Scientist: The target is sulfopyruvate decarboxylase from a Deltaproteobacteria bacterium.

Target sequence: MKDSVVHEVVDSLKEAGVKFVSYLPDSWFKKIYFRFLDDPDFITRPVSNEGVGVGLCCGAWLGGMKAVMLMENTGVRMACDQLARLGMSVGLPCFMIIPYRGDIGDKPTYAVAHGKTMLPVLEALQIPYLIVRDEGQIRQGIRRCLTTLSATNYHVALIMGAEVCVEDL

Starting minibinder: SRRMREILRILKRMLKVLRKYDSPFAQDVISVIEFYVEVVENNDGFDKASERGVELLMDLIRVYSEESGEDDEEIERLTEQIEELRS

Predicted complex (target, then binder):
């Protein structure tokens, strides 16, 4: 990920008032985690389970703190139960930023299932999403997602295409 | 506030009870409550948001009790104590 993209994500989240960052590591987002961990304006927590990250973000929201979950797109199906139960049954929202692994042109075979299932699962869970494929779209994309989350009190996903996540696309 | 501090203390006791259970849903409830308590304790200026948050937390605990089918007298007692403090 280019340093300009890392800056744009971090600055846009800060401008939107996001204070809590939960993450499960993904190789495309490797540079971004250290920016959050080193920044005292953020509370940043690594998790070993995507469902835990969703729960922590819901807890932050209940306390009046804007939050984000950063996870690989496999996390959509790994956290499916938590997203449905916390979001649909209770009404607790989570904002997610997700790299589009396994989209057309991605190399790793293991990412094929991630790319094929992400959008269908988000749609089955009724989670609105926005796909950004250009660096100039990141700031507005974050703002629009958080506006929708606040208006609906439901989960929203910002999906980051390989065009923004990968330096040598 | 003194009322919110007491509610947080009761929520911490509720976390101890929930940690005895091995169900995935109990773990989800723990994640929500645990971080809610952390946020509110470190941000006393969110009193209004904390009151709304407690209402939704009571809804979460109700959904948990209904879906788990677990008859836990301590969870029920702690819930009643929170509701008394809110009234």
């Amino acid at each position: 990920m280019k340093d300009s993209v890392v800056h744009e994500v971090v600055d846009s989240l800060k401008e939107a008032g996001v204070k809590f960052v939960s993450y499960l590591p993904d190789s495309w987002f490797k540079k971004i985690y250290f920016r959050f961990l080193d920044d005292p304006d953020f509370i940043t927590r690594p998790v070993s389970n995507e469902g835990v990250g969703v729960g922590l973000c819901c807890g932050a929201w209940l306390g009046g703190m804007k939050a984000v979950m950063l996870m690989e797109n496999t996390g959509v199906r790994m956290a499916c139960d938590q997203l449905a139960r916390l979001g649909m049954s209770v009404g607790l929202p989570c904002f997610m930023i997700i790299p589009y692994r396994g989209d057309i042109g991605d190399k790793p075979t293991y990412a094929v299932a991630h790319g094929k299932t992400m959008l269908p699962v988000l749609e089955a869970l009724q989670i609105p999403y926005l796909i950004v494929r250009d660096e100039g779209q990141i700031r507005q994309g974050i703002r629009r997602c958080l506006t929708t989350l606040s208006a609906t009190n439901y989960h929203v996903a910002l999906i980051m295409g390989a065009e923004v996540c990968v330096e040598d696309l | 506030s003194r009322r919110m501090r007491e509610i947080l203390r009761i929520l911490k006791r509720m976390l101890k009870v929930l940690r005895k259970y091995d169900s995935p849903f109990a773990q989800d409830v723990i994640s929500v409550i645990e971080f809610y308590v952390e946020v509110v304790e470190n941000n006393d200026g969110f009193d209004k948001a904390s009151e709304r948050g407690v209402e939704l937390l009571m809804d979460l605990i109700r959904v948990y009790s209904e879906e788990s089918g677990e008859d836990d007298e301590e969870i029920e007692r702690l819930t009643e104590q929170i509701e008394e403090l809110r009234s």

Colleague: Every structure and binding outcome here is predicted by a model, not measured.

Scientist: The first trial changes binder Phe35 to Leu and Val39 to Ile in helix 2, Phe46 to Leu in a loop, and Leu60 to Ile in helix 3. What happens?

Colleague: It underperforms the start in silico by a wide margin. Yet Leu35 still meets target Phe20, Leu56 and Ala60, and Ile39 keeps target Ala60, Gly63 and Met65. Leu46 still grazes target Gly63, and Ile60 adds target Leu92. These contacts don't explain the drop.

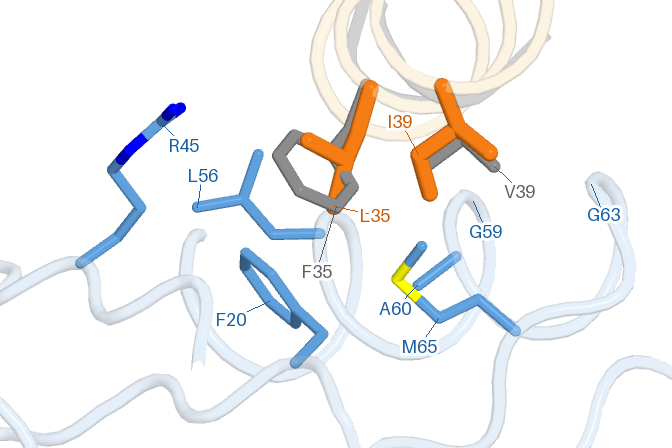
Phe35 to Leu and Val39 to Ile near target Phe20, Leu56 and Met65, with old side chains gray, new ones orange and target residues blue. Throughout, dashed lines are the polar contacts of just the one model drawn; the text goes by what most predictions agree on, which may be fewer bonds.

Scientist: What about binder Ser31 to Pro, Val32 to Ala and Glu38 to Asp in helix 2, with Phe46 to Lys?

Colleague: That is far inferior by the score. Ala32 loses valine's hold on target Leu86 and Leu92, the shorter Asp38 loses the salt bridge to target Arg45, and Lys46 makes no lasting contact. Proline may also strain the helix, though no single cause is isolated.

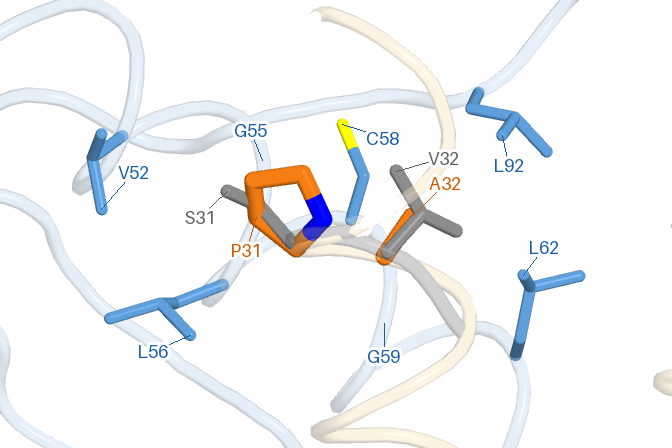
Val32 to Ala and Ser31 to Pro near target Gly55, Leu56 and Leu92.

Scientist: And binder Phe25 to Glu, Ser31 to Asn and Tyr36 to Phe in helix 2, plus Gly45 to Asn in the loop?

Colleague: This outperforms the start in silico and becomes the running best. Asn31 reaches target Val52 as well as Gly55. Phe36 keeps target Gly59, Leu62 and Gly63 while shedding a hydroxyl that may be costly to bury. Glu25 only brushes target Arg85, which now pairs with binder Asp28, and Asn45 stays off the target. The substitutions share the credit.

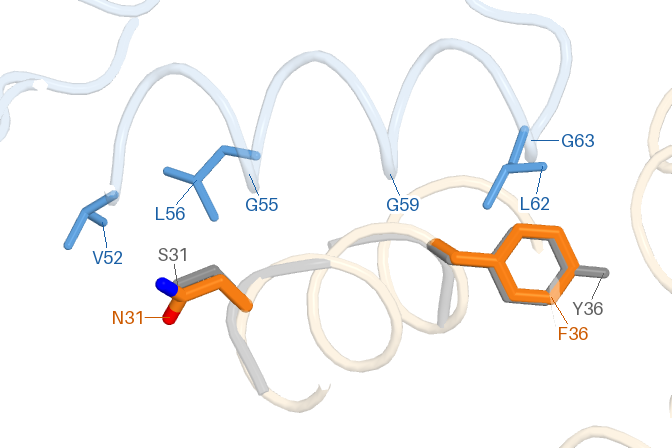
Tyr36 to Phe and Ser31 to Asn beside target Val52, Gly55, Gly59 and Leu62.

Scientist: Suppose binder Phe36 to Val is the only substitution.

Colleague: By the score, it is greatly inferior to the running best. Valine touches target Gly59 and Leu62 but no longer Gly63. Glycines leave room on the target helix that a broad ring probably fills better.

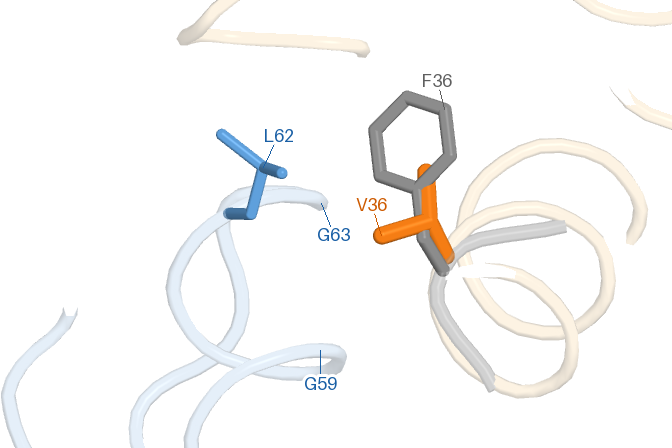
Phe36 to Val against target Gly59, Leu62 and Gly63.

Scientist: How does Gly53 to Ala, in binder helix 3, fare?

Colleague: It is superior by the score and joins the running best. Glycine hardly reaches target Leu62, whereas alanine's methyl rests against it. That probably fills a small hydrophobic gap, and alanine may also steady the helix.

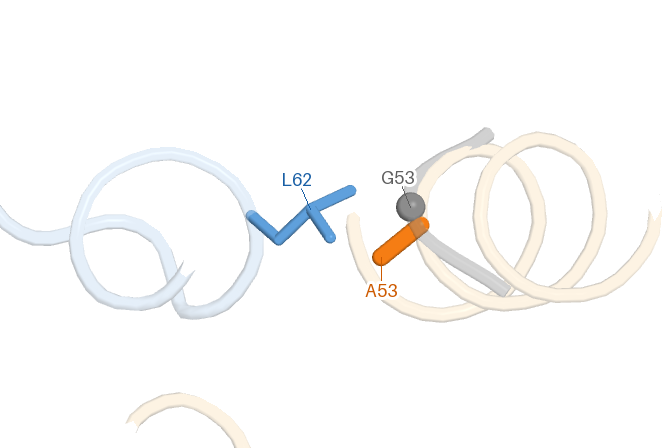
Gly53 to Ala beside target Leu62.

Scientist: And Leu60 to Ala, farther along that binder helix?

Colleague: It underperforms in silico. Both side chains touch target Val90, but alanine presumably covers less of its nonpolar surface.

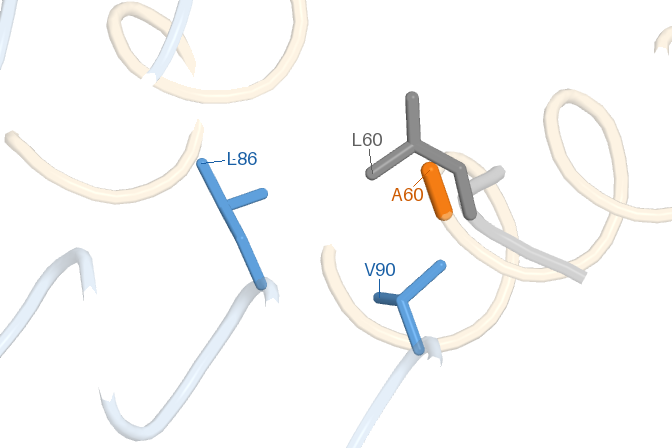
Leu60 to Ala near target Leu86 and Val90.

Scientist: Next come binder Asp28 to His, Phe35 to Tyr and Val39 to Met in helix 2, with Arg52 to Thr in helix 3.

Colleague: The variant is far inferior by the score and cannot be placed reliably, so its contacts are unknown. In the running best, Asp28 hydrogen-bonds to target Gln82 and pairs with target Arg85, while Arg52 is peripheral. Removing the acid, or crowding the patch under binder Phe35 and Val39, could be responsible.

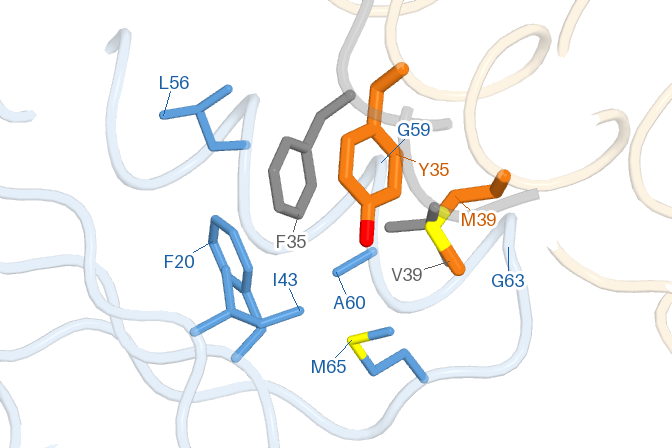
Phe35 to Tyr and Val39 to Met with target Phe20, Leu56, Ala60 and Met65.

Scientist: What of binder Phe35 to Leu and Val39 to Ser, with Leu56 to Trp and Glu67 to Tyr in helix 3?

Colleague: It underperforms heavily in silico, again without a trustworthy pose. Binder Leu56 normally nestles against target Trp61, Leu62 and Leu92, where tryptophan may not fit. Serine offers less nonpolar surface than valine, and tyrosine cannot reproduce Glu67's salt bridge to target Arg85.

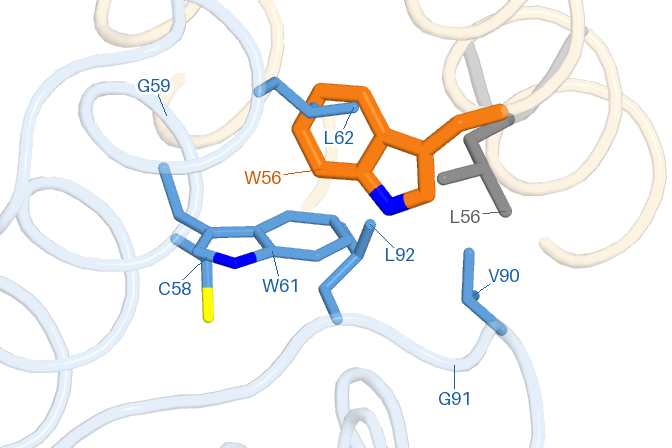
Leu56 to Trp, overlaid on the earlier design's pose, near target Trp61, Leu62 and Leu92.

Scientist: What does Asn43 to Pro do in the binder loop?

Colleague: It is inferior by the score. Asparagine's faint contact with target Gly63 disappears, and binder Phe46 leaves that glycine too. Proline's rigid backbone may reshape the loop.

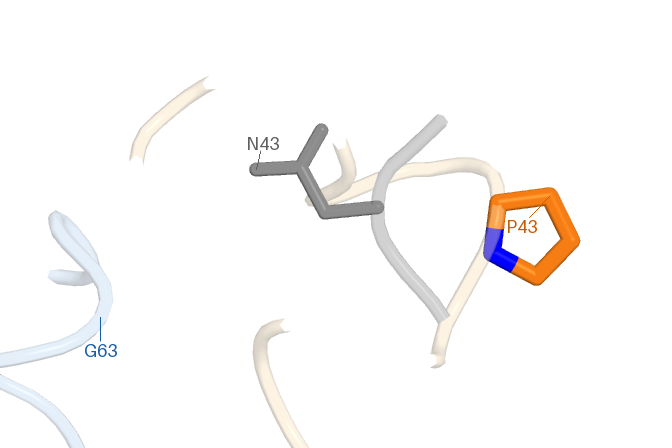
Asn43 to Pro near target Gly63.

Scientist: And binder Phe46 to Met by itself?

Colleague: The two are about level in silico, so Phe46 stays. Methionine gives up the ring's contact with target Gly63, which suggests that this contact matters little and doesn't alone explain the proline result.

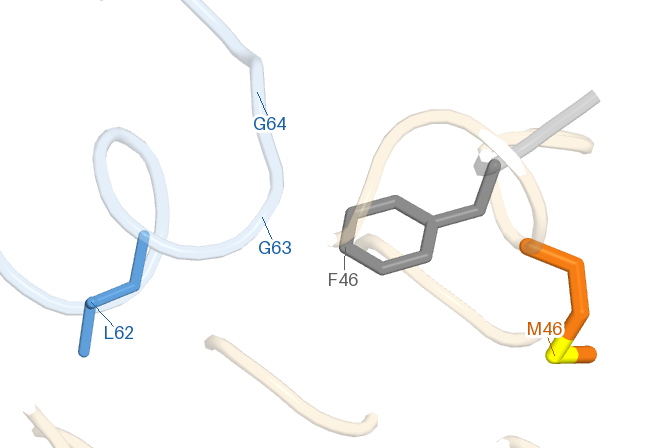
Phe46 to Met near target Leu62, Gly63 and Gly64.

Scientist: Now binder Phe46 to Met comes with Glu25 to Gln and, in helix 3, Leu57 to Ile and Asp59 to Glu.

Colleague: That is comparable by the score and isn't carried forward. Met46 again leaves target Gly63, and Ile57 loosens against target Leu62, while the longer Glu59 settles onto target Val90. Gln25 still skims target Arg85. These shifts may be minor or may cancel.

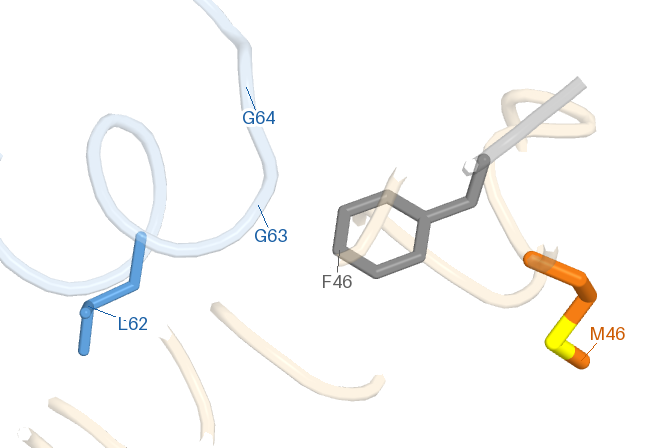
Phe46 to Met in the combined variant, with target Leu62, Gly63 and Gly64.

Scientist: How about binder Leu57 to Phe?

Colleague: In silico, it underperforms the running best. Either residue lies against target Leu62, so the contacts offer no clear reason; the rigid ring may fit less comfortably.

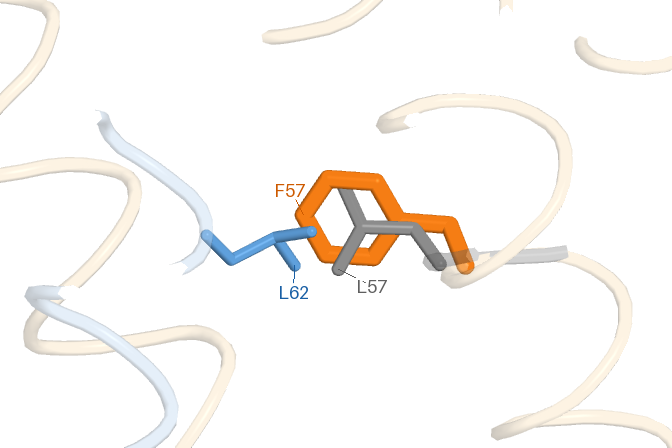
Leu57 to Phe beside target Leu62.

Scientist: Take binder Phe36 to Tyr, Leu56 to Tyr, Leu57 to Val and Glu67 to Trp together.

Colleague: The result is much inferior by the score, and its placement is uncertain. The original Phe36, Leu56 and Leu57 all surround target Leu62, so added hydroxyls and a shorter side chain may spoil that hydrophobic cluster. Trp67 also removes a charged partner for target Arg85.

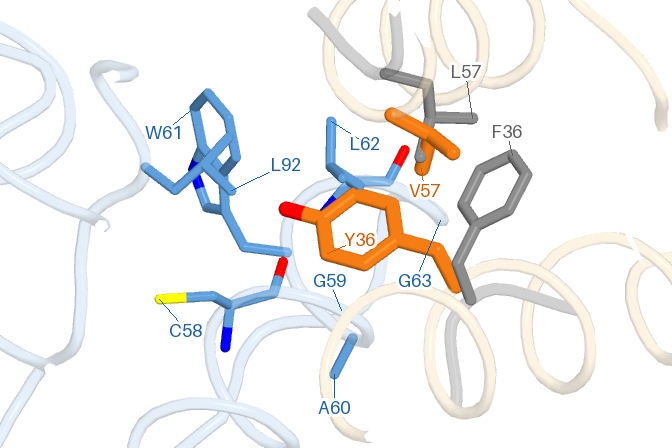
Phe36 to Tyr and Leu57 to Val, overlaid on the earlier design's pose, around target Gly59, Leu62 and Gly63.

Scientist: And binder Val32 to Tyr, Phe35 to Trp, Phe36 to Ile and Leu60 to Met?

Colleague: This underperforms sharply in silico, with no dependable arrangement. Val32 ordinarily sits against target Gly55, Cys58, Leu86 and Leu92, probably too tight a space for tyrosine. Ile36 also lacks the ring, as Val36 does, but the effects can't be separated.

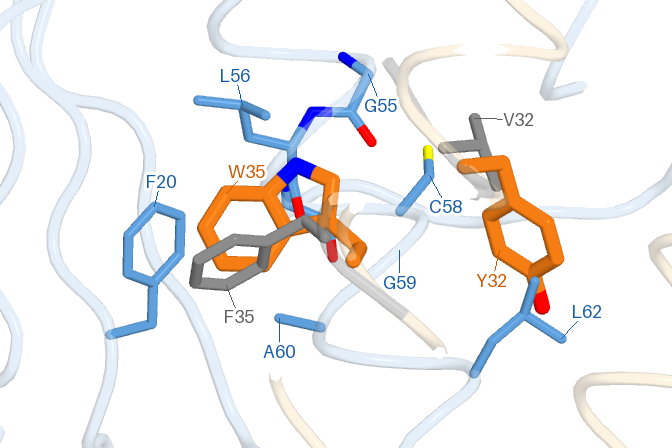
Phe35 to Trp and Val32 to Tyr, overlaid on the earlier design's pose, near target Phe20, Gly55 and Cys58.

Scientist: What comes of Asp44 to Asn in the binder loop?

Colleague: It roughly ties by the score and isn't kept. Neither residue holds a target contact, so this charge seems unimportant. Binder Phe46 slips off target Gly63 without evident cost.

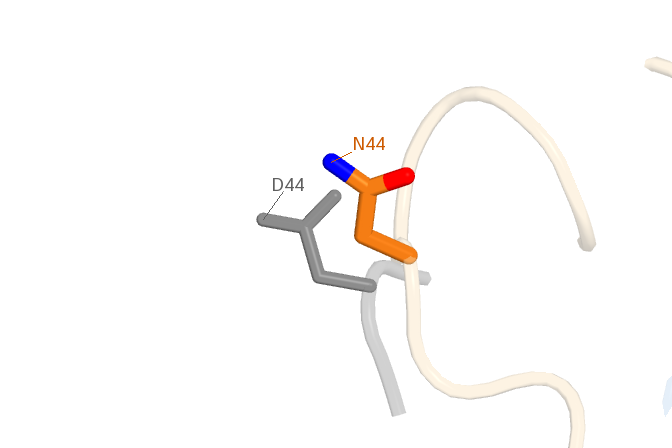
Asp44 to Asn, with no target residue close enough to draw.

Scientist: And Glu25 to Met in binder helix 2?

Colleague: Performance in silico is essentially unchanged, so Glu25 remains. Methionine lies more fully against target Arg85, but binder Asp28 stops packing there, and binder Val32 loses target Leu92. The gain may be offset.

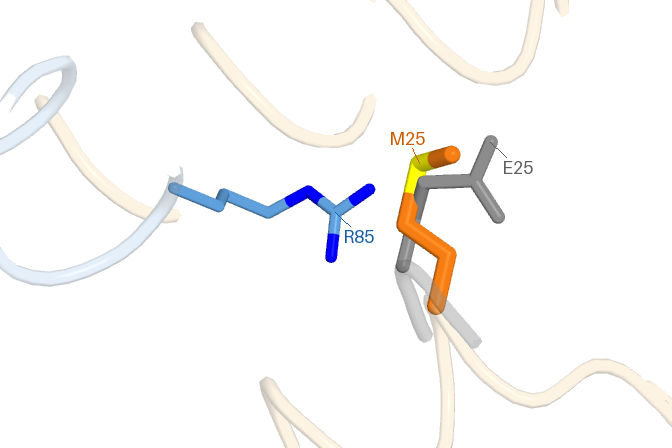
Glu25 to Met beside target Arg85.

Scientist: What about Pro24 to Met in that binder helix, with Glu25 to Asp, Phe35 to Trp and Asp59 to Glu?

Colleague: That combination is inferior by the score. Trp35 adds target Ile43 and Gly59, but binder Glu38 loses its bridge to target Arg45. Asp25 pairs with target Arg85 while approaching the like-charged target Asp81. Met24 loses proline's light contacts, and Glu59 meets target Val90. Crowding or repulsion may outweigh the added packing.

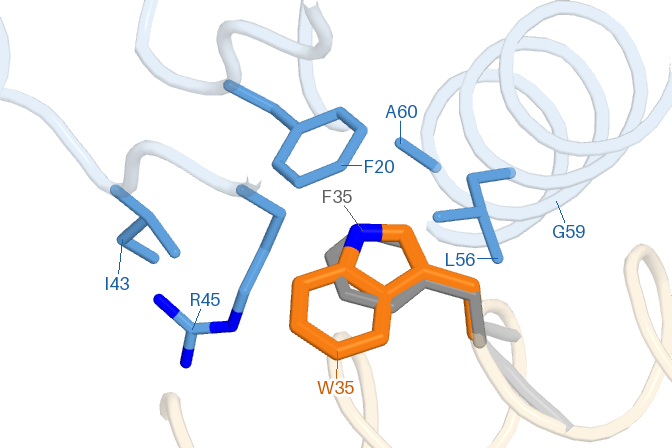
Phe35 to Trp among target Phe20, Ile43, Arg45 and Leu56.

Scientist: And binder Asp28 to Glu, Phe35 to Leu, Glu38 to Ala and Leu57 to Ile?

Colleague: It roughly matches the running best in silico and isn't adopted. Glu28 keeps the bridge to target Arg85 but trades target Gln82 for Leu86. Leu35 still covers target Phe20, Leu56 and Ala60, while Ile57 eases off target Leu62. Ala38 cannot pair with target Arg45, so that bridge seems dispensable here.

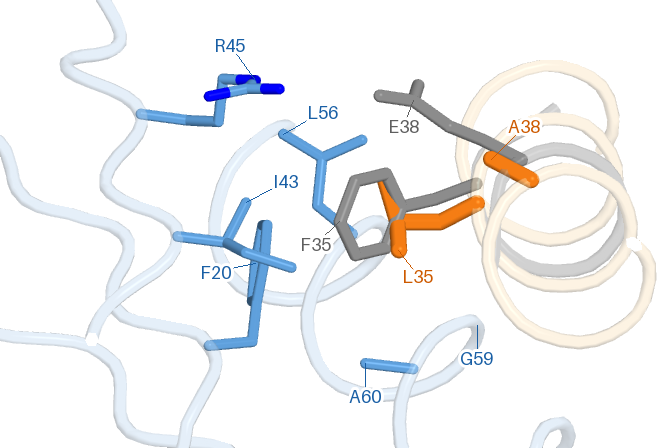
Phe35 to Leu and Glu38 to Ala near target Phe20, Arg45 and Leu56.

Scientist: Which design is best overall?

Colleague: The one carrying Phe25 to Glu, Ser31 to Asn, Tyr36 to Phe, Gly45 to Asn and Gly53 to Ala. It outperforms the start in silico, with a confidently predicted interface.

Final sequence: SRRMREILRILKRMLKVLRKYDSPEAQDVINVIEFFVEVVENNDNFDKASERAVELLMDLIRVYSEESGEDDEEIERLTEQIEELRS

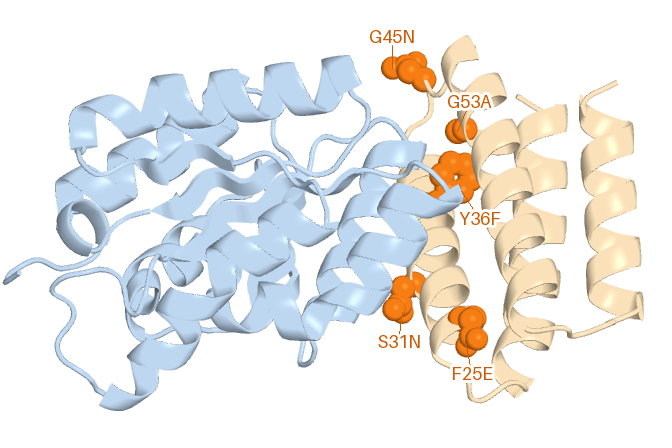
The final complex, target pale blue and binder pale orange, with side chains that differ from the start as orange spheres.

Scientist: So what does this target want from a binder?

Colleague: The predictions favor close nonpolar packing along the target helix from Gly55 to Gly63. Binder helix 2 supplies compact valines at 32 and 39, a phenyl ring at 36, and phenylalanine at 35, where leucine is tolerated in one combination. On binder helix 3, Ala53, Leu56 and Leu57 enclose target Leu62, while Leu60 and Val63 cover target Val90. Acids at binder positions 28 and 67 pair with target Arg85, though neither is tested alone.

Binder positions 25, 44 and 46 appear more forgiving. The predictions disfavor shrinking binder Phe36 or Leu60, placing phenylalanine at 57 or proline at 43, and, judging only from combined substitutions, putting bulky aromatics at 32 or 56.